Mutating a nanobody against a Cro/CI family regulator

The starting design was a 121-residue nanobody set against a helix-and-loop surface of a bacterial Cro/CI family transcriptional regulator. All structures and binding outcomes described here were computed, and none was measured in an assay.

Target sequence: MKLNLKRIKAERIANGLTQADVAEALKITRSSYALRENGHTNWTIDNLTSFCKLIGLGPNEIGIFFLDNPFERSNKAG

Starting nanobody: QVQLVESGGGLVQAGGSLRLSCAASGFTFKIKSMRWYRQAPGKEREWVAAIRSSDGSTYYADSVKGRFTISRDNAKNTVYLQMNSLKPEDTAVYYCNVLARVGPGNFEHYWGQGTQVTVSA

Folding the sequences together gives this model.
């Protein structure tokens, strides 16, 4: 089972968060977050849990990031 | 003091429309997004729609896309949910939610008390 990085990025954007915002919430640098979102560095469980809390997901919804499913909840960006 | 007050809920026949409002007051923090959630009896709360504060972009859950429209009055910090073509499955308590940056590294969700929407067959 692999992490759907495209879904993570889509959820960040939909929630009105910059990479800097998420990095701040996760207590890592902006560049460290960018490496994780781009797939150059692995996400830790703590990172992912904190991200889910930040975007308002419940514990039972974390699985959407482990499905090999590229669709978004909504793609109406404006 | 931060307050979110939802209104506009009620009883409506299937196929009907309702417009929910959420007035946000007392926010001195940077609001990132304003959002609607709903919770049906015996079910977990689910996200419905969001509007991004920076540019007004809108986002919807698949179950409501094309039927519901989120909008915002920037001057009043009020968000609306226009619900059209309502179905019995839309019956739930609808909650307003604000995501705000309340300090360095601190982001908080704020919740309203909820407003009941009941859609009869």

Residues are numbered sequentially along each chain, without an antibody scheme. From CDR3, Phe107 lay against the target's Leu17, Asp21, Ala25 and Leu54, and Leu99 also met Leu17. Arg101 and Gly105 engaged the target's Glu24, while His109 reached its backbone at Leu54 and Gly56. From CDR1, Lys32 paired with the target's Asp21, and Ser33 and Arg35 hydrogen-bonded to its Asn15. CDR2 covered target residues Ile13, Ala14 and Gly16, and framework Glu44 met the target's Asn60.

Each mutant was made from, and compared with, the template, meaning the best design so far. All mutations were in the nanobody.

Arg101Ser + Pro104Val was computed to bind far worse than the template. Arg101 had formed a salt bridge with the target's Glu24, which Pro104 only grazed. Serine cannot supply that charge, a plausible cause, but the mutant could not be placed reliably on the target and the two mutations were not separated.

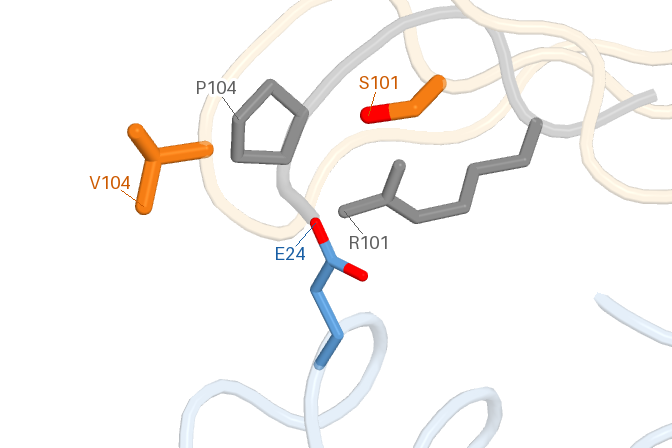
Arg101Ser + Pro104Val near the target's Glu24, with old side chains gray, new ones orange and target residues blue. Only one of the repeated predictions is pictured each time, with dashes for its possible hydrogen bonds; some don't hold up in repeat predictions, and the text doesn't count them.

Predicted affinity declined with Gly103Asn + His109Met. Position 103 made no lasting contact as either residue. Met109 still rested against the target's Ile55 and Gly56 but lacked the histidine's hydrogen bonds to the backbone of Leu54 and Gly56, suggesting that bulk alone was insufficient here.

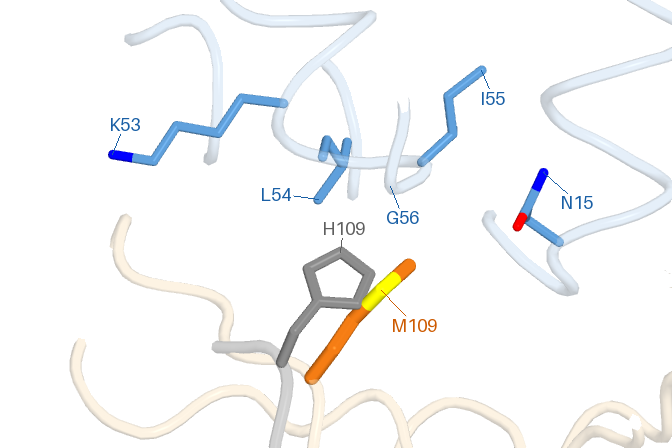
His109Met beside the target's Leu54, Ile55 and Gly56.

Arg52Val, in CDR2, favored binding in the model, and this mutant became the template. Arginine had hydrogen-bonded to the backbone of the target's Ile13 and touched Gly16. Valine gave up the bond and settled against Ala14 and Gly16 as the nanobody shifted. A compact nonpolar group may suit these small residues better than a long, charged one.

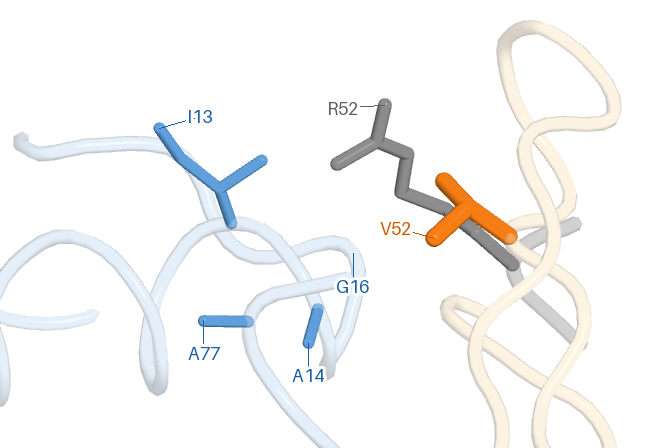
Arg52Val with the target's Ile13, Ala14 and Gly16.

The His109Glu mutant was expected to be less able to bind. Glutamate lost the backbone hydrogen bonds and only brushed the target's Ile55 and Gly56, although framework Trp47 gained a contact with the target's Arg73. Like methionine, charged glutamate cannot donate a hydrogen bond to a backbone carbonyl, which may explain both results.

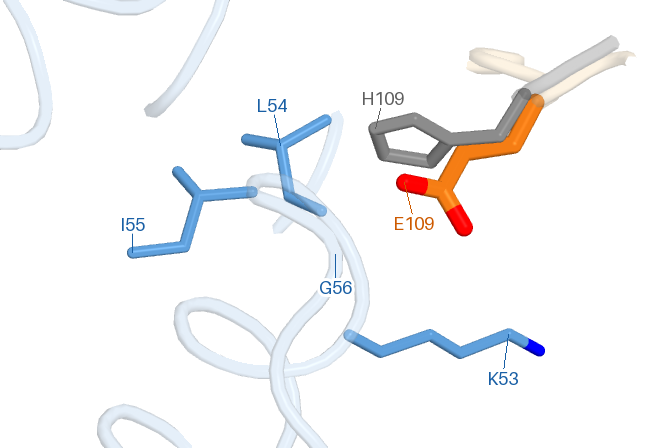
His109Glu near the target's Leu54, Ile55 and Gly56.

For Phe107Ser, the computed effect on binding was strongly negative. The ring had lain against the target's Leu17, Asp21, Ala25 and Leu54, and without it no dependable binding position emerged. Small, polar serine presumably left this largely hydrophobic patch uncovered.

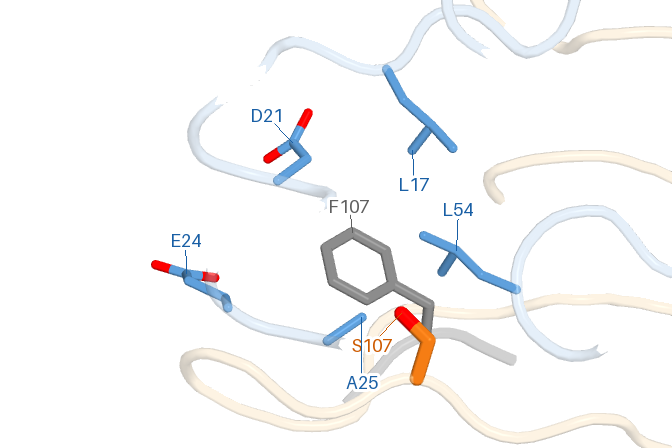
Phe107Ser with the target's Leu17, Asp21, Ala25 and Leu54.

Pro104Tyr + Asn106Ile improved the predicted affinity, and both mutations were carried forward. Tyrosine leaned against the target's Glu24, which proline had scarcely reached, while neither residue at 106 held a contact. The broader ring offers an explanation, but an indirect effect of Ile106 on the loop could not be excluded.

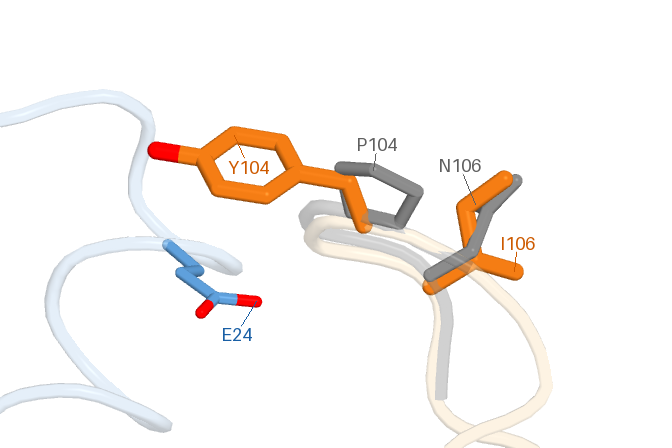
Pro104Tyr + Asn106Ile near the target's Glu24.

Ser53Met, in CDR2, strongly disfavored binding in the model. Neither serine nor methionine touched the target consistently, so the contacts did not explain the loss.

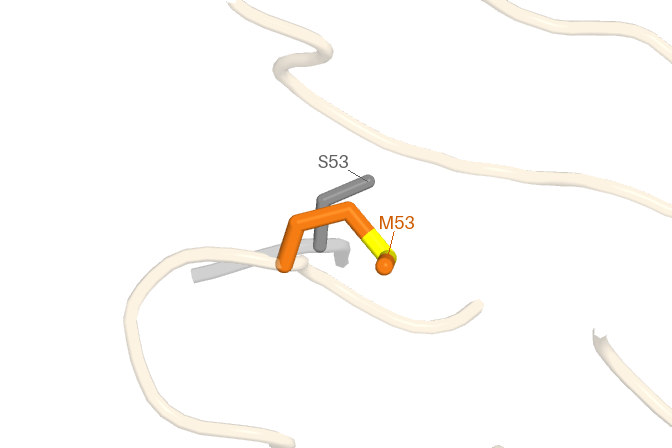
Ser53Met, with no target residue close enough to be drawn.

Leu99Pro + Gly105Asn was predicted to leave the nanobody much less able to bind. In the template, Leu99 met the target's Asn15 and Leu17, and the Gly105 backbone hydrogen-bonded to Glu24. The mutant docked differently, with Pro99 against the target's Gly56 and Asn105 bonded to its Arg7. Introducing proline and removing glycine both restrict a backbone, so either could have reshaped CDR3.

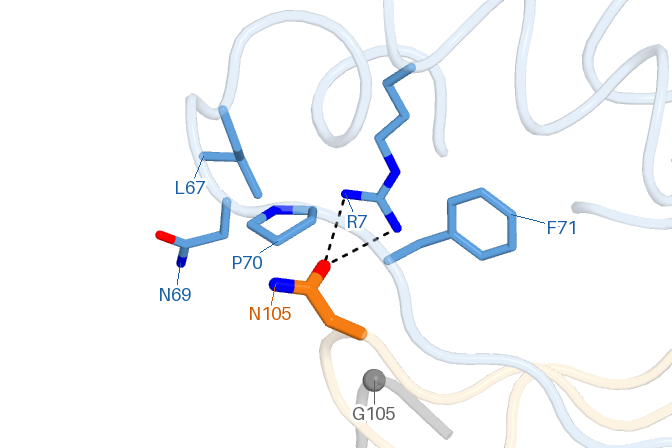
Gly105Asn near the target's Arg7, Asn69 and Phe71, with the old binder laid onto the new pose.

Computed binding for Tyr59Trp was about level with the template, which was retained. Tyrosine in this CDR2 position rested on the target's Ala14, and tryptophan extended the contact to Ile13. The site apparently had room for a larger ring but gained little from it.

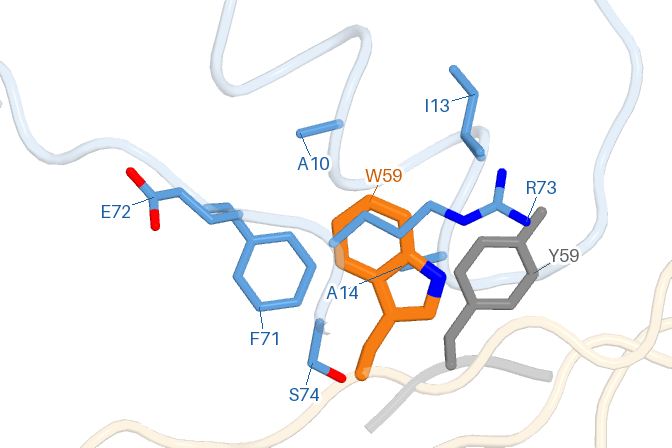
Tyr59Trp beside the target's Ile13 and Ala14.

Predicted affinity fell steeply with Tyr104Thr + Phe107Ser, and the complex could not be modelled with confidence. The mutations removed both the ring against the target's Glu24 and the ring over its Leu17 and Leu54. Phe107Ser had been very damaging alone, so little could be inferred about threonine.

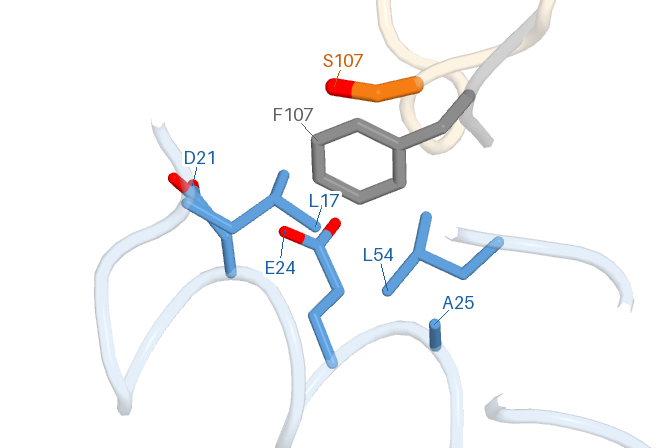
Phe107Ser with the target's Leu17, Asp21, Glu24, Ala25 and Leu54.

Tyr59Phe + Phe107His weighed heavily against binding in the model. Phe59 preserved the contact with the target's Ala14. His107 still reached Asp21 and Leu54 but lost Leu17 and Ala25. The smaller, more polar ring was the likelier cause, in keeping with the serine result, although it was not tested alone.

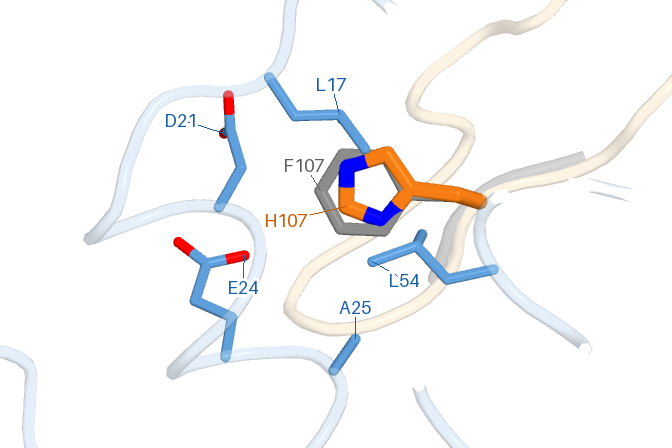
Phe107His with the target's Leu17, Asp21, Ala25 and Leu54.

The Lys32Tyr + Gly105Met mutant was expected to bind far less well and found no convincing position on the target. Lys32 had lain along the target's Gly16 and Leu17 and formed a salt bridge with Asp21, which tyrosine cannot do. Methionine may also have disturbed the loop where Gly105 offered its backbone to Glu24.

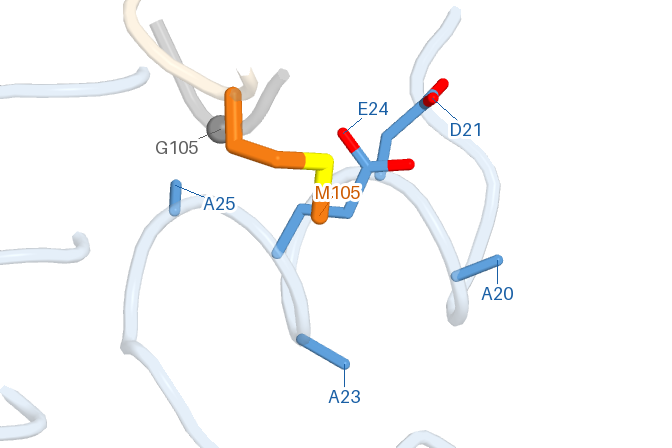
Gly105Met near the target's Asp21, Glu24 and Ala25, with the mutant laid onto the earlier design's pose.

Ser33Ala + Tyr104Pro was computed to be negative for binding. Alanine stayed against the target's Asn15 but had no hydroxyl to bond to its backbone, and the restored proline made only glancing contact with Glu24. Either loss could have contributed.

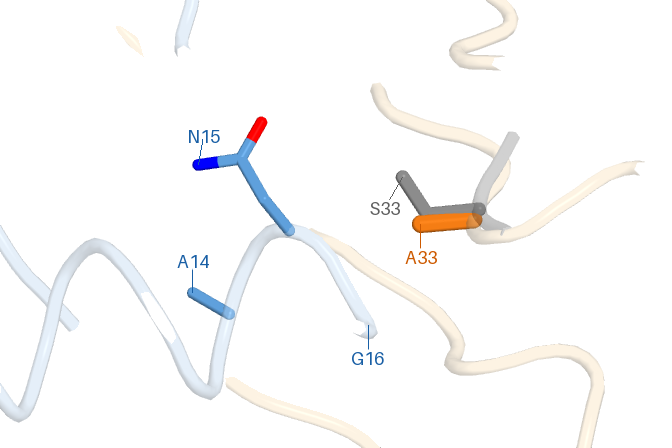
Ser33Ala beside the target's Ala14, Asn15 and Gly16.

Predicted affinity rose with Lys30Asn + Arg35Thr, which became the new template. Arg35 had hydrogen-bonded to the target's Asn15 and the backbone of Ile55, whereas Thr35 held no contact, nor did either residue at 30. The contacts therefore did not account for the gain. Arginine may have been costly to bury, but the contribution of each mutation remained unknown.

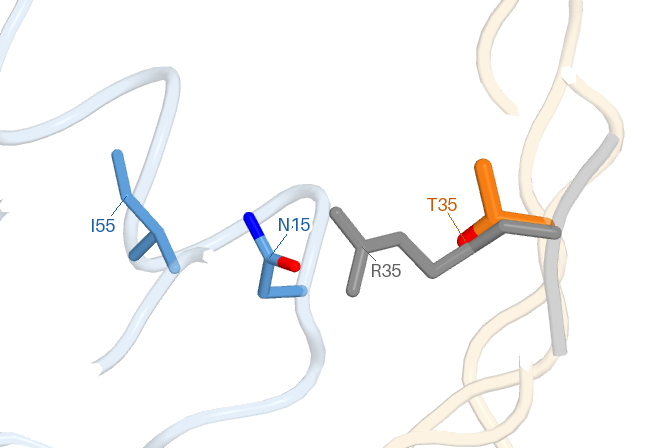
Arg35Thr with the target's Asn15 and Ile55.

Leu99Thr + Tyr104Met greatly disfavored binding in the model. Threonine gained a hydrogen bond to the target's Asn15 but lost Leu17, and methionine hardly reached Glu24. The nanobody shifted, parting Lys32 from the target's Leu17 and Tyr59 from its Ala14, which Trp47 now touched. Glu44 also moved away from the target's like-charged Glu61. The new hydrogen bond seemed poor compensation for the lost packing.

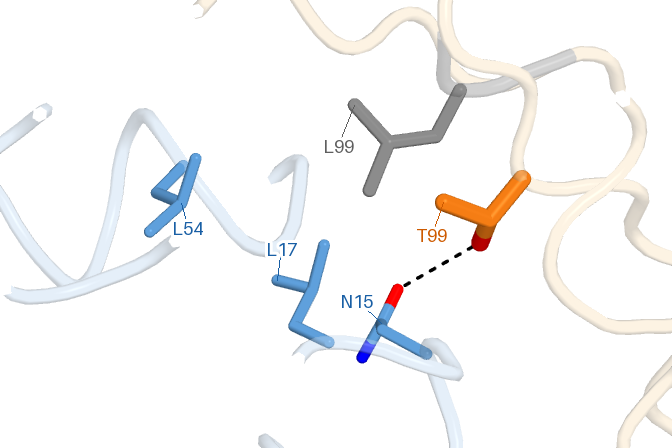
Leu99Thr with the target's Asn15, Leu17 and Leu54.

Lys32Asn + Tyr104Leu was predicted to make the nanobody a much poorer binder. Asparagine hydrogen-bonded to the backbone of the target's Gly16 but gave up the Asp21 salt bridge and the Leu17 contact. Leu104 still lay against Glu24, so suspicion fell mainly on the loss of lysine.

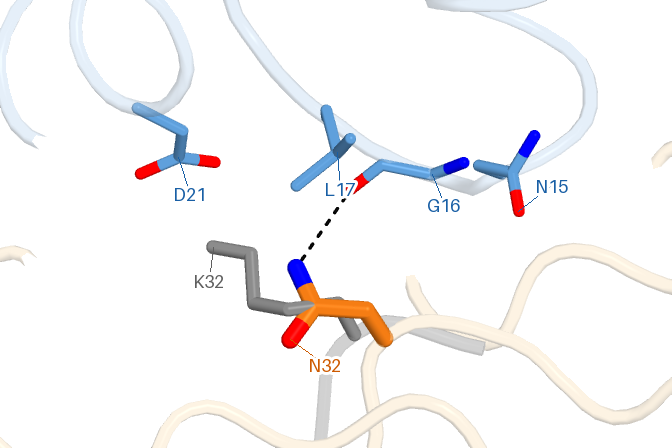
Lys32Asn with the target's Gly16, Leu17 and Asp21.

Computed binding for Ser33Thr + Tyr59Leu was far below that of the template. Threonine kept the backbone hydrogen bond to the target's Asn15 and added one to Gly16. Leucine retained Ala14 but exchanged Ile13 for the target's Asn75. Position 59 may prefer a ring, or threonine's methyl group may have been awkward, but the contacts gave no clear reason for so large a drop.

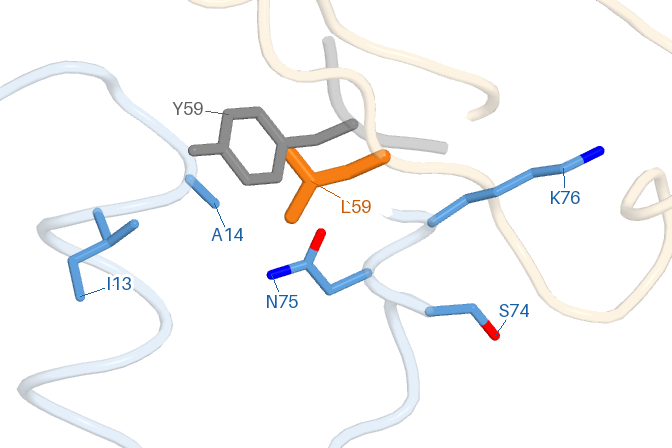
Tyr59Leu near the target's Ile13, Ala14 and Asn75.

Lys32Arg + Val52Pro brought a sharp decline in predicted affinity, with no trustworthy model of the complex. Arginine kept the charge that had paired with the target's Asp21 but has a bulkier tip. Proline replaced the valine against Gly16 and may have distorted CDR2, so the result did not show whether arginine alone was tolerated.

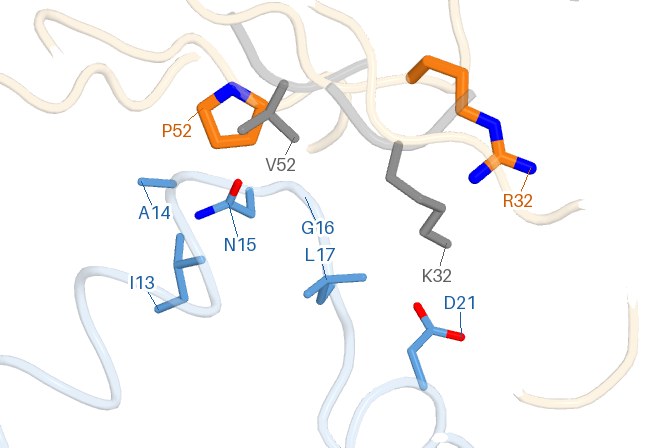
Lys32Arg + Val52Pro with the target's Gly16, Leu17 and Asp21.

Ser33Gly + Tyr104Lys disfavored binding in the model. Glycine lost the hydrogen bond to the target's Asn15 and nearly all contact with it. Lysine lay against Glu24 but formed no salt bridge, despite the opposite charges. As with Ser33Ala, the missing hydroxyl was a plausible contributor, though Tyr104 had again been replaced too.

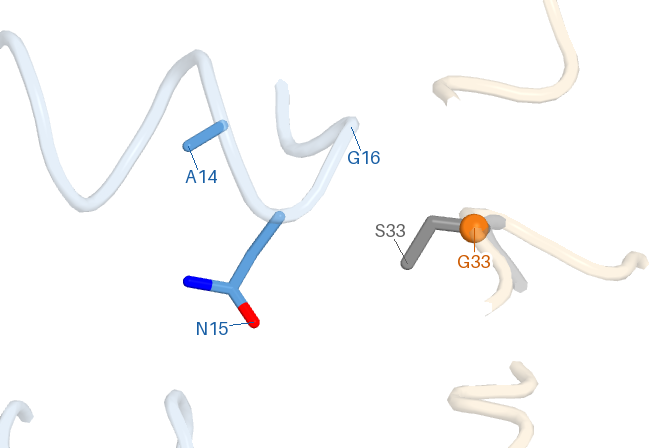
Ser33Gly beside the target's Ala14, Asn15 and Gly16.

The best design carried Lys30Asn + Arg35Thr + Arg52Val + Pro104Tyr + Asn106Ile. It was predicted to bind far better than the starting nanobody, through a confidently modelled interface.

Final nanobody: QVQLVESGGGLVQAGGSLRLSCAASGFTFNIKSMTWYRQAPGKEREWVAAIVSSDGSTYYADSVKGRFTISRDNAKNTVYLQMNSLKPEDTAVYYCNVLARVGYGIFEHYWGQGTQVTVSA

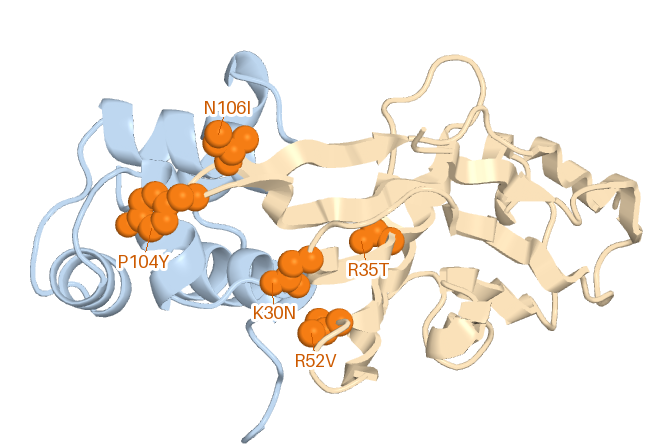
The whole final complex, with the target pale blue, the binder pale orange and side chains that differ from the start as orange spheres.

Taken together, the predictions favored hydrophobic cover for the target's Leu17, Ala25 and Leu54, supplied by Phe107 with Leu99 alongside. Around this patch they favored a hydrogen-bond donor at 109, where histidine met the target's backbone, and compact valine over arginine at 52. At 59, tyrosine and tryptophan served about equally well against the target's Ala14.

Evidence from paired mutations was less certain. It supported Lys32 opposite the target's Asp21, Ser33 at the Asn15 backbone, and Arg101, Tyr104 and Gly105 around Glu24, while the hydrogen bonds of Arg35 appeared dispensable. The predictions argued against small or polar residues at 107, glutamate at 109 and methionine at 53, and more tentatively against losing the positive charges at 32 and 101 or placing proline at 52 or 99.